Q: The target is the enamine deaminase RidA from Albimonas, of the YjgF/YER057c/UK114 family.

Target sequence: MKRTPVNPLDWSAALPMSQGELIEGASRRLRIAGQGELWEDPDDPAGLGVGCPGDMARQLEAALSNVDAVLSAAGMARRHLVQVRLLTTDMRALLAEADAYAAWIAEAGVAPPLTLIGVAALVHPDLMVMVEAEAEA

Starting nanobody, numbered sequentially along the chain: QVQLVEYGGGSVQAGGYLRLSCVASGSSSPLDYMGWYRQAPGKERELVASISDEGKTYYADSVKGRFTISRDNAKNTVYLQMNSLKPEDTAVYYCAAVDSSSKPRKYWGQGTQVTVSS

This is the structural model for those sequences.
Amino acid sequence: MKRTPVNPLDWSAALPMSQGELIEGASRRLRIAGQGELWEDPDDPAGLGVGCPGDMARQLEAALSNVDAVLSAAGMARRHLVQVRLLTTDMRALLAEADAYAAWIAEAGVAPPLTLIGVAALVHPDLMVMVEAEAEA
Amino acid sequence: QVQLVEYGGGSVQAGGYLRLSCVASGSSSPLDYMGWYRQAPGKERELVASISDEGKTYYADSVKGRFTISRDNAKNTVYLQMNSLKPEDTAVYYCAAVDSSSKPRKYWGQGTQVTVSS
Repeated sequence: MKRTPVNPLDWSAALPMSQGELIEGASRRLRIAGQGELWEDPDDPAGLGVGCPGDMARQLEAALSNVDAVLSAAGMARRHLVQVRLLTTDMRALLAEADAYAAWIAEAGVAPPLTLIGVAALVHPDLMVMVEAEAEA
Repeated sequence: QVQLVEYGGGSVQAGGYLRLSCVASGSSSPLDYMGWYRQAPGKERELVASISDEGKTYYADSVKGRFTISRDNAKNTVYLQMNSLKPEDTAVYYCAAVDSSSKPRKYWGQGTQVTVSS
């Protein structure tokens, strides 16, 4: 697989991302559902629990670790990520943790396209962030 | 089995203060997170404040600067100091705790009424 960064505009030069990335010669694609600091809780109306209520840093760390776990289970690695989306109910809190994402993606030596999106709610009221991603190899 | 009991609810005039406490029993170690939620009539339950066993705190924007959460890990007790109370703070306040020893489990108290009259 060959990846070529495509950055024709100036607005993202200091960000840990490419504006686009041309992918050639990939033979496998993994779509990763939104990951969060979520646990099974049969007493919750949605059957889900959050172990770190109010803690954006710990929730983001757990979400990124879960992305790594899904990649590993598919025989892939973090360097195979080609698209990342961070969805949050609290953009200010997420931006305060931006260095955590930057460090995490830099360890893989890649800079896939990244979108940060504020949403009104996530699947659990205590959940502050989810990470959705795609990988190719 | 962890059990949570809230104390300190009641009625106060606007501008007043209350101190809530919540005692956890049935755990030999500090709970990973303790916190306060509230539910006003006709509204969804919302997280008001939380505190980790390491002392990391979170506050909802509606209470920042007025409410202070603290905990005593030796007593497995969490406190909520509520200052400059407003009528919109009127709600049932629920203590909650998370035990993450292997798989996170969340525990709820029965709730205590806080009423702030104008």

A: All structures and binding outcomes here come from computation, not from measurement.

Q: If p.Tyr58Phe + p.Ser102Gly goes into the binder, is the complex predicted to be more or less stable?

A: Far more stable, making this the best design so far. In CDR2, Tyr58 lies against the target's Gly54 and Met128, while Phe58, lacking the hydroxyl, meets Gly54 and Asp55. The binder's Lys56 stops resting against Asp55. Position 102 in CDR3 has no lasting target contact either way, though glycine may let the loop bend differently. Neither substitution can take the credit alone.

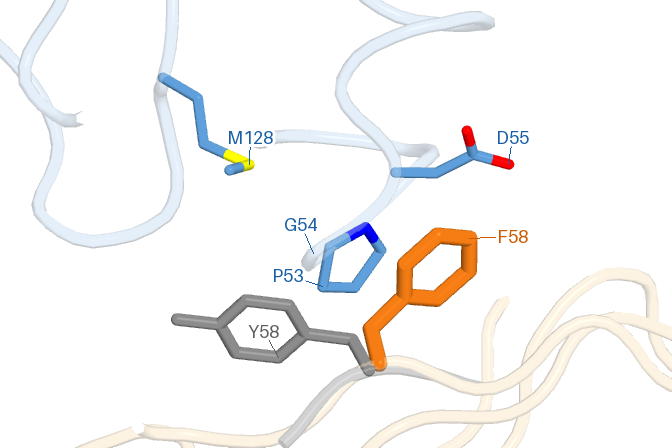
The p.Tyr58Phe substitution, old side chain gray and new orange, with the target's Pro53, Gly54, Asp55 and Met128 in blue. Each close-up shows one of several predicted models, with close polar atoms joined by dashes; the discussion ignores those that don't recur across predictions.

Q: Should p.Phe58His go into the affinity-maturation round?

A: No; it is predicted to undermine binding severely. Phe58 covers the target's Gly54 and Asp55, but with histidine the nanobody has no reliable placement. A smaller, more polar ring may be a poor cover for this loop.

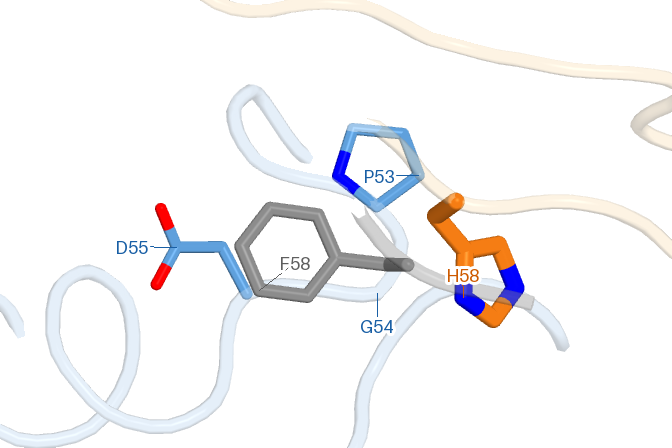
The p.Phe58His substitution near the target's Pro53, Gly54 and Asp55.

Q: For predicted binding, is the p.Ser100Leu variant an upgrade or a downgrade?

A: Neither; a sideways move, and it is not kept. In CDR3, Ser100 makes no consistent contact, whereas leucine reaches the target's Gly51. The binder's Lys103 loses a salt bridge to the target's Glu40, which may cancel the gain.

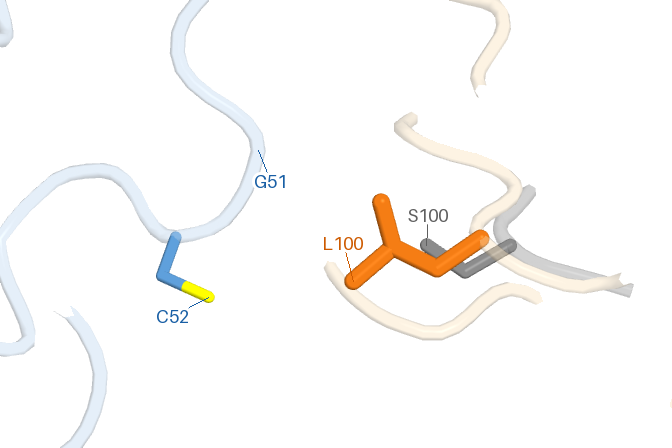
The p.Ser100Leu substitution near the target's Gly51 and Cys52.

Q: Would p.Phe58Ser make the modelled complex more or less stable?

A: Less stable. Serine touches the target's Gly54 and hydrogen-bonds to its backbone, but gives up the contact with Asp55, against which the binder's Lys56 now settles. The hydrogen bond apparently cannot replace a broad aromatic surface.

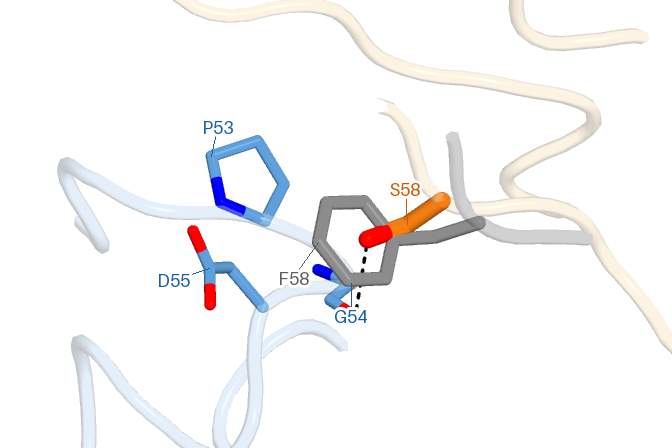
The p.Phe58Ser substitution beside the target's Pro53, Gly54 and Asp55.

Q: Does p.Val98Asn + p.Ser100Leu + p.Lys106Arg belong in affinity maturation?

A: Yes; it is expected to boost binding and becomes the best design so far. All three sit in CDR3. Val98 leans on the target's Gly51 and Pro53, whereas Asn98 hydrogen-bonds to the backbone of Val50 and Gly51, a plausible use for an amide beside an exposed loop. Leu100 reaches Gly51, and Arg106 preserves lysine's salt bridge to the target's Asp126. The binder's Lys56 also replaces Phe58 in lying against Asp55. The gain belongs to the three substitutions as a set.

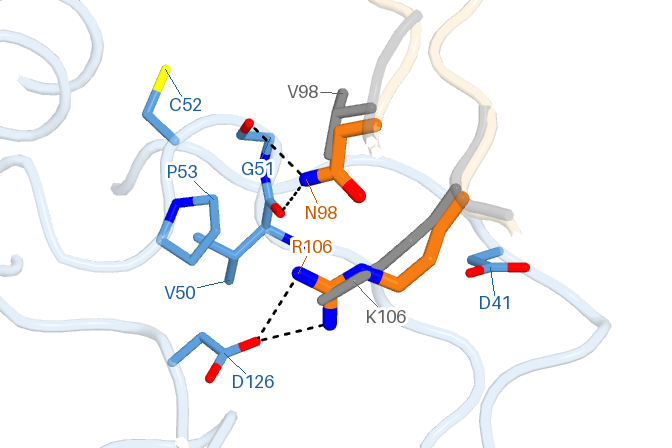
The p.Val98Asn and p.Lys106Arg substitutions with the target's Val50, Gly51, Pro53 and Asp126.

Q: Is p.Tyr33Leu + p.Lys56Tyr a predicted upgrade or downgrade?

A: A large downgrade, with no dependable docked arrangement. Tyr33 in CDR1 rests on the target's Cys52, Pro53 and Asp55 and hydrogen-bonds to Asp55, while Lys56 in CDR2 forms a salt bridge with that same aspartate. Leucine lacks the hydroxyl and tyrosine lacks the charge, so Asp55 probably loses two partners at once.

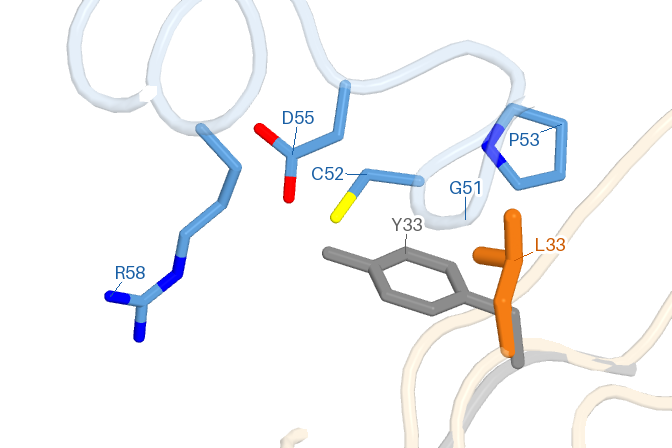
The p.Tyr33Leu substitution, overlaid on the earlier design's pose, near the target's Cys52, Pro53 and Asp55.

Q: With p.Ser50Arg, does computed stability rise or fall?

A: It falls sharply, and the binder's position becomes uncertain. Ser50 in CDR2 hydrogen-bonds to the backbone of the target's Pro53. That close approach probably leaves no room for a long, charged arginine.

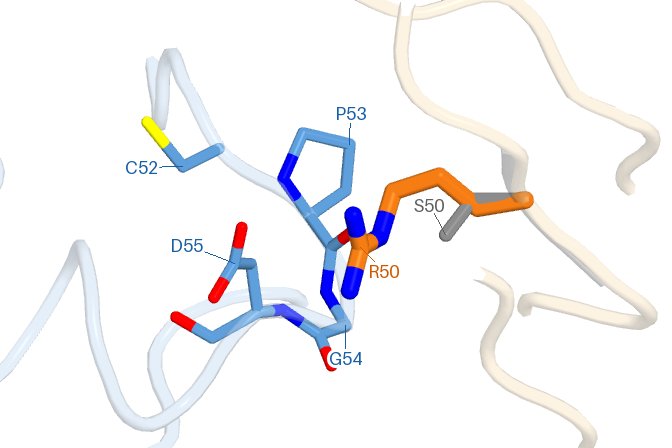
The p.Ser50Arg substitution, superimposed on the earlier design's pose, by the target's Cys52, Pro53, Gly54 and Asp55.

Q: Should affinity maturation include p.Tyr33Leu + p.Phe58Met?

A: No; predicted binding is much weaker, and no convincing complex emerges. The pair removes the binder's aromatic rings from the target's Cys52, Pro53, Gly54 and Asp55, along with Tyr33's hydrogen bond. Both variants containing Leu33 fare badly, which casts suspicion on it, but neither isolates it.

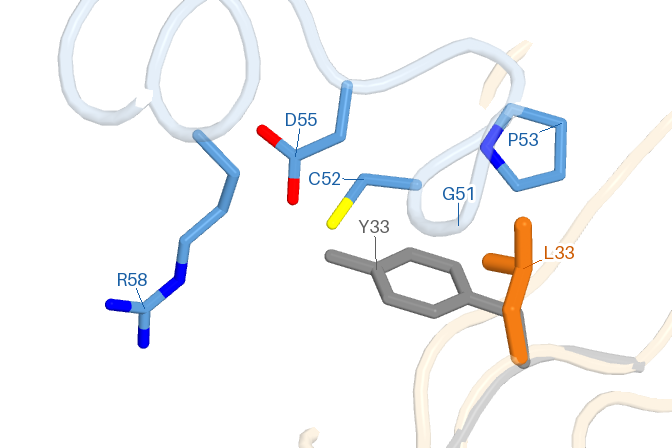
The p.Tyr33Leu substitution, placed in the earlier design's pose, with the target's Gly51, Cys52, Pro53 and Asp55.

Q: Is p.Tyr33His + p.Leu100Ser + p.Pro104His an upgrade or a downgrade in the predictions?

A: A steep downgrade, with the binding geometry unresolved. Histidine is shorter than Tyr33 and may not reach the target's Asp55. Serine removes the bulk that meets Gly51, and the other histidine replaces a CDR3 proline resting on the target's Trp39. With three contact sites altered, the blame cannot be divided.

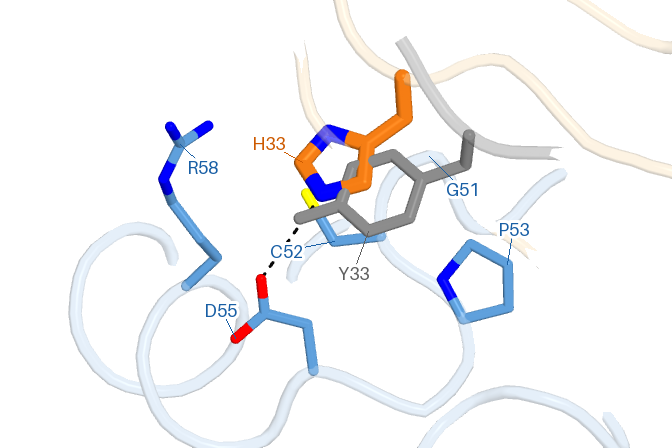
The p.Tyr33His substitution near the target's Cys52, Pro53 and Asp55.

Q: If p.Pro104Gly goes in alone, is the modelled complex more or less stable?

A: Less stable. Proline sits against the target's Trp39, which glycine only grazes. The binder's Leu100 picks up Trp39 and Phe58 regains Asp55, but that seems insufficient. Glycine offers the tryptophan little surface and may also loosen CDR3.

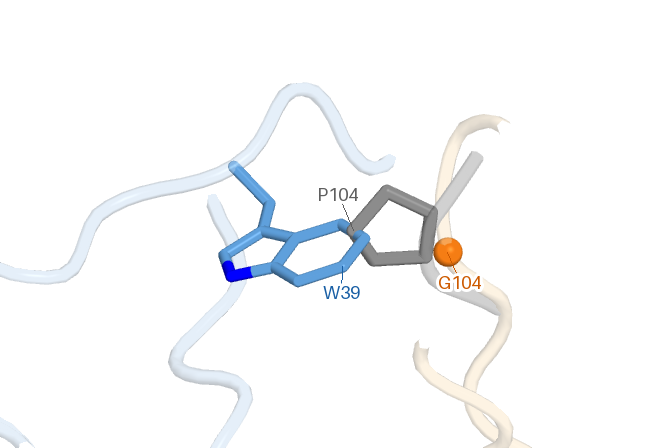
The p.Pro104Gly substitution beside the target's Trp39.

Q: Should p.Pro104Glu enter the maturation round?

A: No; it is expected to weaken binding greatly. Glutamate still meets the target's Trp39, and the binder's Arg106 joins it there, so the contacts alone do not explain the drop. A negative charge may be unwelcome on a loop that also carries the target's Glu40 and Asp41.

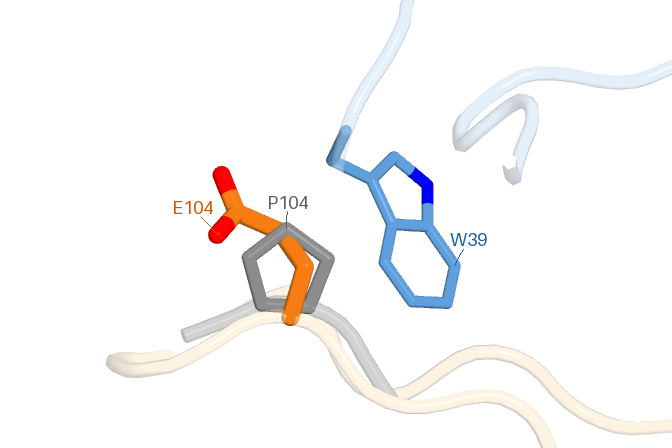
The p.Pro104Glu substitution next to the target's Trp39.

Q: For computed binding, is p.Phe58Tyr an upgrade or a downgrade?

A: Neither, so Phe58 stays. Both rings lie against the target's Gly54, and the hydroxyl seems to matter little here. This raises the possibility that p.Ser102Gly contributes to the first variant's gain, although the surrounding sequence now differs.

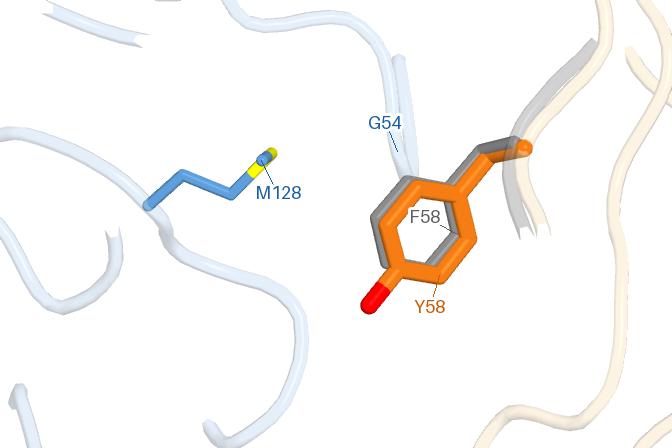
The p.Phe58Tyr substitution with the target's Gly54 and Met128.

Q: Does p.Leu100Ser leave the predicted complex more or less stable?

A: Less stable. Leucine's contact with the target's Gly51 disappears, and serine makes no steady replacement. Elsewhere in the binder, Asn98 touches Trp39, Arg106 hydrogen-bonds to the Val50 backbone, and Phe58 takes over from Lys56 in leaning on Asp55. Leucine makes little difference alongside Val98 and Lys106 but helps alongside Asn98 and Arg106, so its value appears to depend on its neighbors.

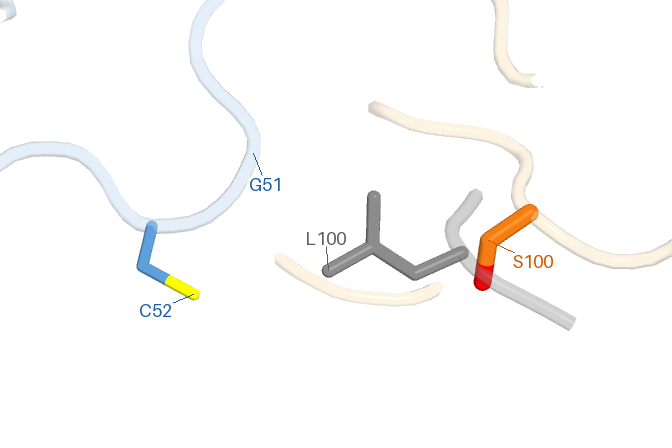
The p.Leu100Ser substitution near the target's Gly51 and Cys52.

Q: Should p.Ser50Thr + p.Phe58Tyr + p.Arg106Leu go forward into affinity maturation?

A: No; modelled binding deteriorates badly, with no trustworthy placement. Tyr58 is tolerated alone, which points toward the other two. Leucine cannot reproduce Arg106's salt bridge to the target's Asp126, and threonine adds a methyl group where Ser50 approaches the target's Pro53. Either or both could be responsible.

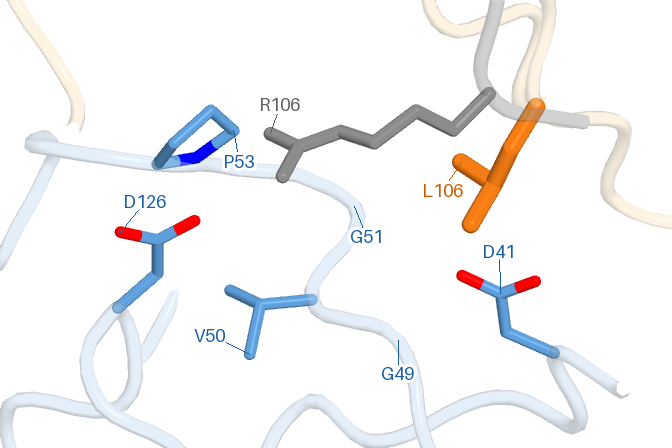
The p.Arg106Leu substitution with the target's Asp41, Val50, Gly51 and Asp126.

Q: Is the p.Tyr33Phe + p.Ser50Thr + p.Pro104Ala variant expected to be an upgrade or a downgrade?

A: A major downgrade. Phe33 keeps the target's Pro53 but loses Cys52 and Asp55, including the hydrogen bond. Thr50 retains serine's bond to the Pro53 backbone and also presses against that residue. Ala104 still touches Trp39, as Leu100 now does. The missing tyrosine hydroxyl is a reasonable suspect, though it is not tested separately.

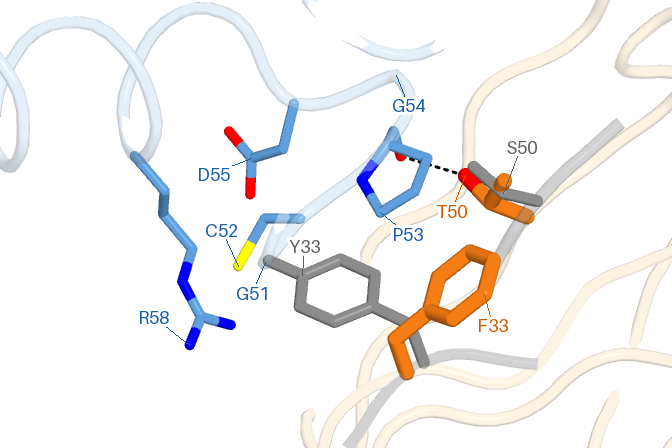
The p.Tyr33Phe and p.Ser50Thr substitutions around the target's Cys52, Pro53, Gly54 and Asp55.

Q: If p.Pro104Tyr goes into the binder, is the computed complex more or less stable?

A: More stable, and this becomes the best design so far. Where proline meets only the target's Trp39, tyrosine extends across Trp39, Asp41, Gly49, Val50 and Gly51 and hydrogen-bonds to the Val50 backbone. The binder's Ser50 also settles against Pro53, Phe58 against Asp55 and Leu100 against Trp39. A large, uncharged ring seems to supply the surface glycine lacks without glutamate's charge.

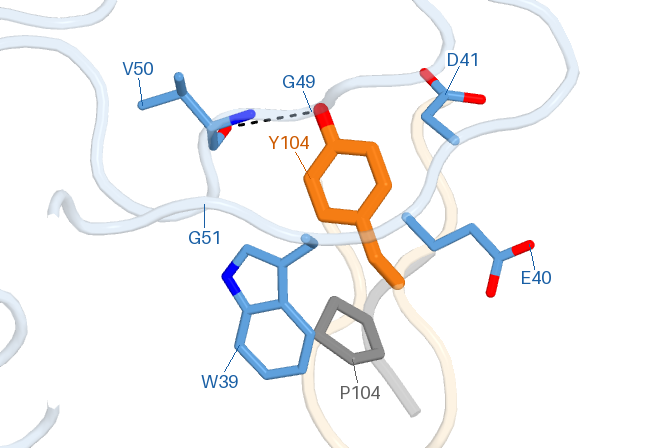
The p.Pro104Tyr substitution among the target's Trp39, Asp41, Gly49, Val50 and Gly51.

Q: Should p.Leu100Phe go into the affinity-maturation round?

A: Optional; predicted binding seems unaffected, and leucine stays. Phenylalanine keeps leucine's contacts with the target's Trp39 and Gly51 and adds Cys52. Leucine may already provide all the hydrophobic bulk this spot can use.

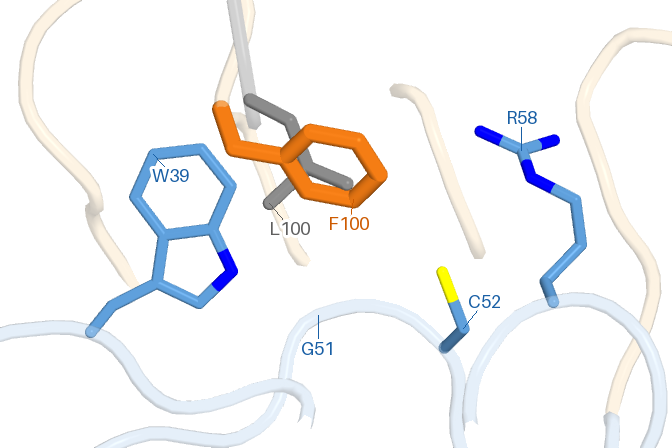
The p.Leu100Phe substitution near the target's Trp39, Gly51 and Cys52.

Q: Which design comes out best overall?

A: The one carrying p.Tyr58Phe + p.Val98Asn + p.Ser100Leu + p.Ser102Gly + p.Pro104Tyr + p.Lys106Arg. It is predicted to bind far better than the starting nanobody, with a confidently modelled interface.

Final sequence: QVQLVEYGGGSVQAGGYLRLSCVASGSSSPLDYMGWYRQAPGKERELVASISDEGKTFYADSVKGRFTISRDNAKNTVYLQMNSLKPEDTAVYYCAANDLSGKYRRYWGQGTQVTVSS

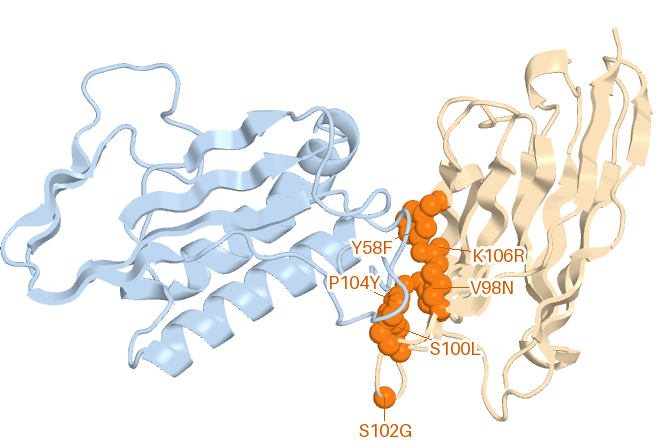
The whole final complex, with the target pale blue, the binder pale orange and side chains that differ from the start as orange spheres.

Q: What does this target want from a binder?

A: The predictions favor close coverage of the target's loop from Gly49 to Asp55, with further holds on Trp39 and Asp126. Along that loop, they favor the binder's Tyr33 with its hydroxyl directed at Asp55, a small Ser50 bonding to the Pro53 backbone, framework Leu47 against Pro53, and phenylalanine or tyrosine at 58 over Gly54. In CDR3, they favor tyrosine at 104, spanning Trp39 and the loop, and leucine or phenylalanine at 100. Asn98, which bonds to the loop's backbone, and Gly102 are supported only as parts of combinations.

Charges are paired in the final model: the binder's Lys56 with the target's Asp55, its Glu54 with the target's Arg58, and its Arg106 with the target's Asp126, which also takes a hydrogen bond from framework Tyr37.

The predictions argue against arginine at binder position 50, histidine or serine at 58, glycine or glutamate at 104, and serine at 100 once Asn98 and Arg106 are present. Replacing Tyr33 or removing the positive charge at 56 or 106 also looks risky, although each appears only alongside other substitutions.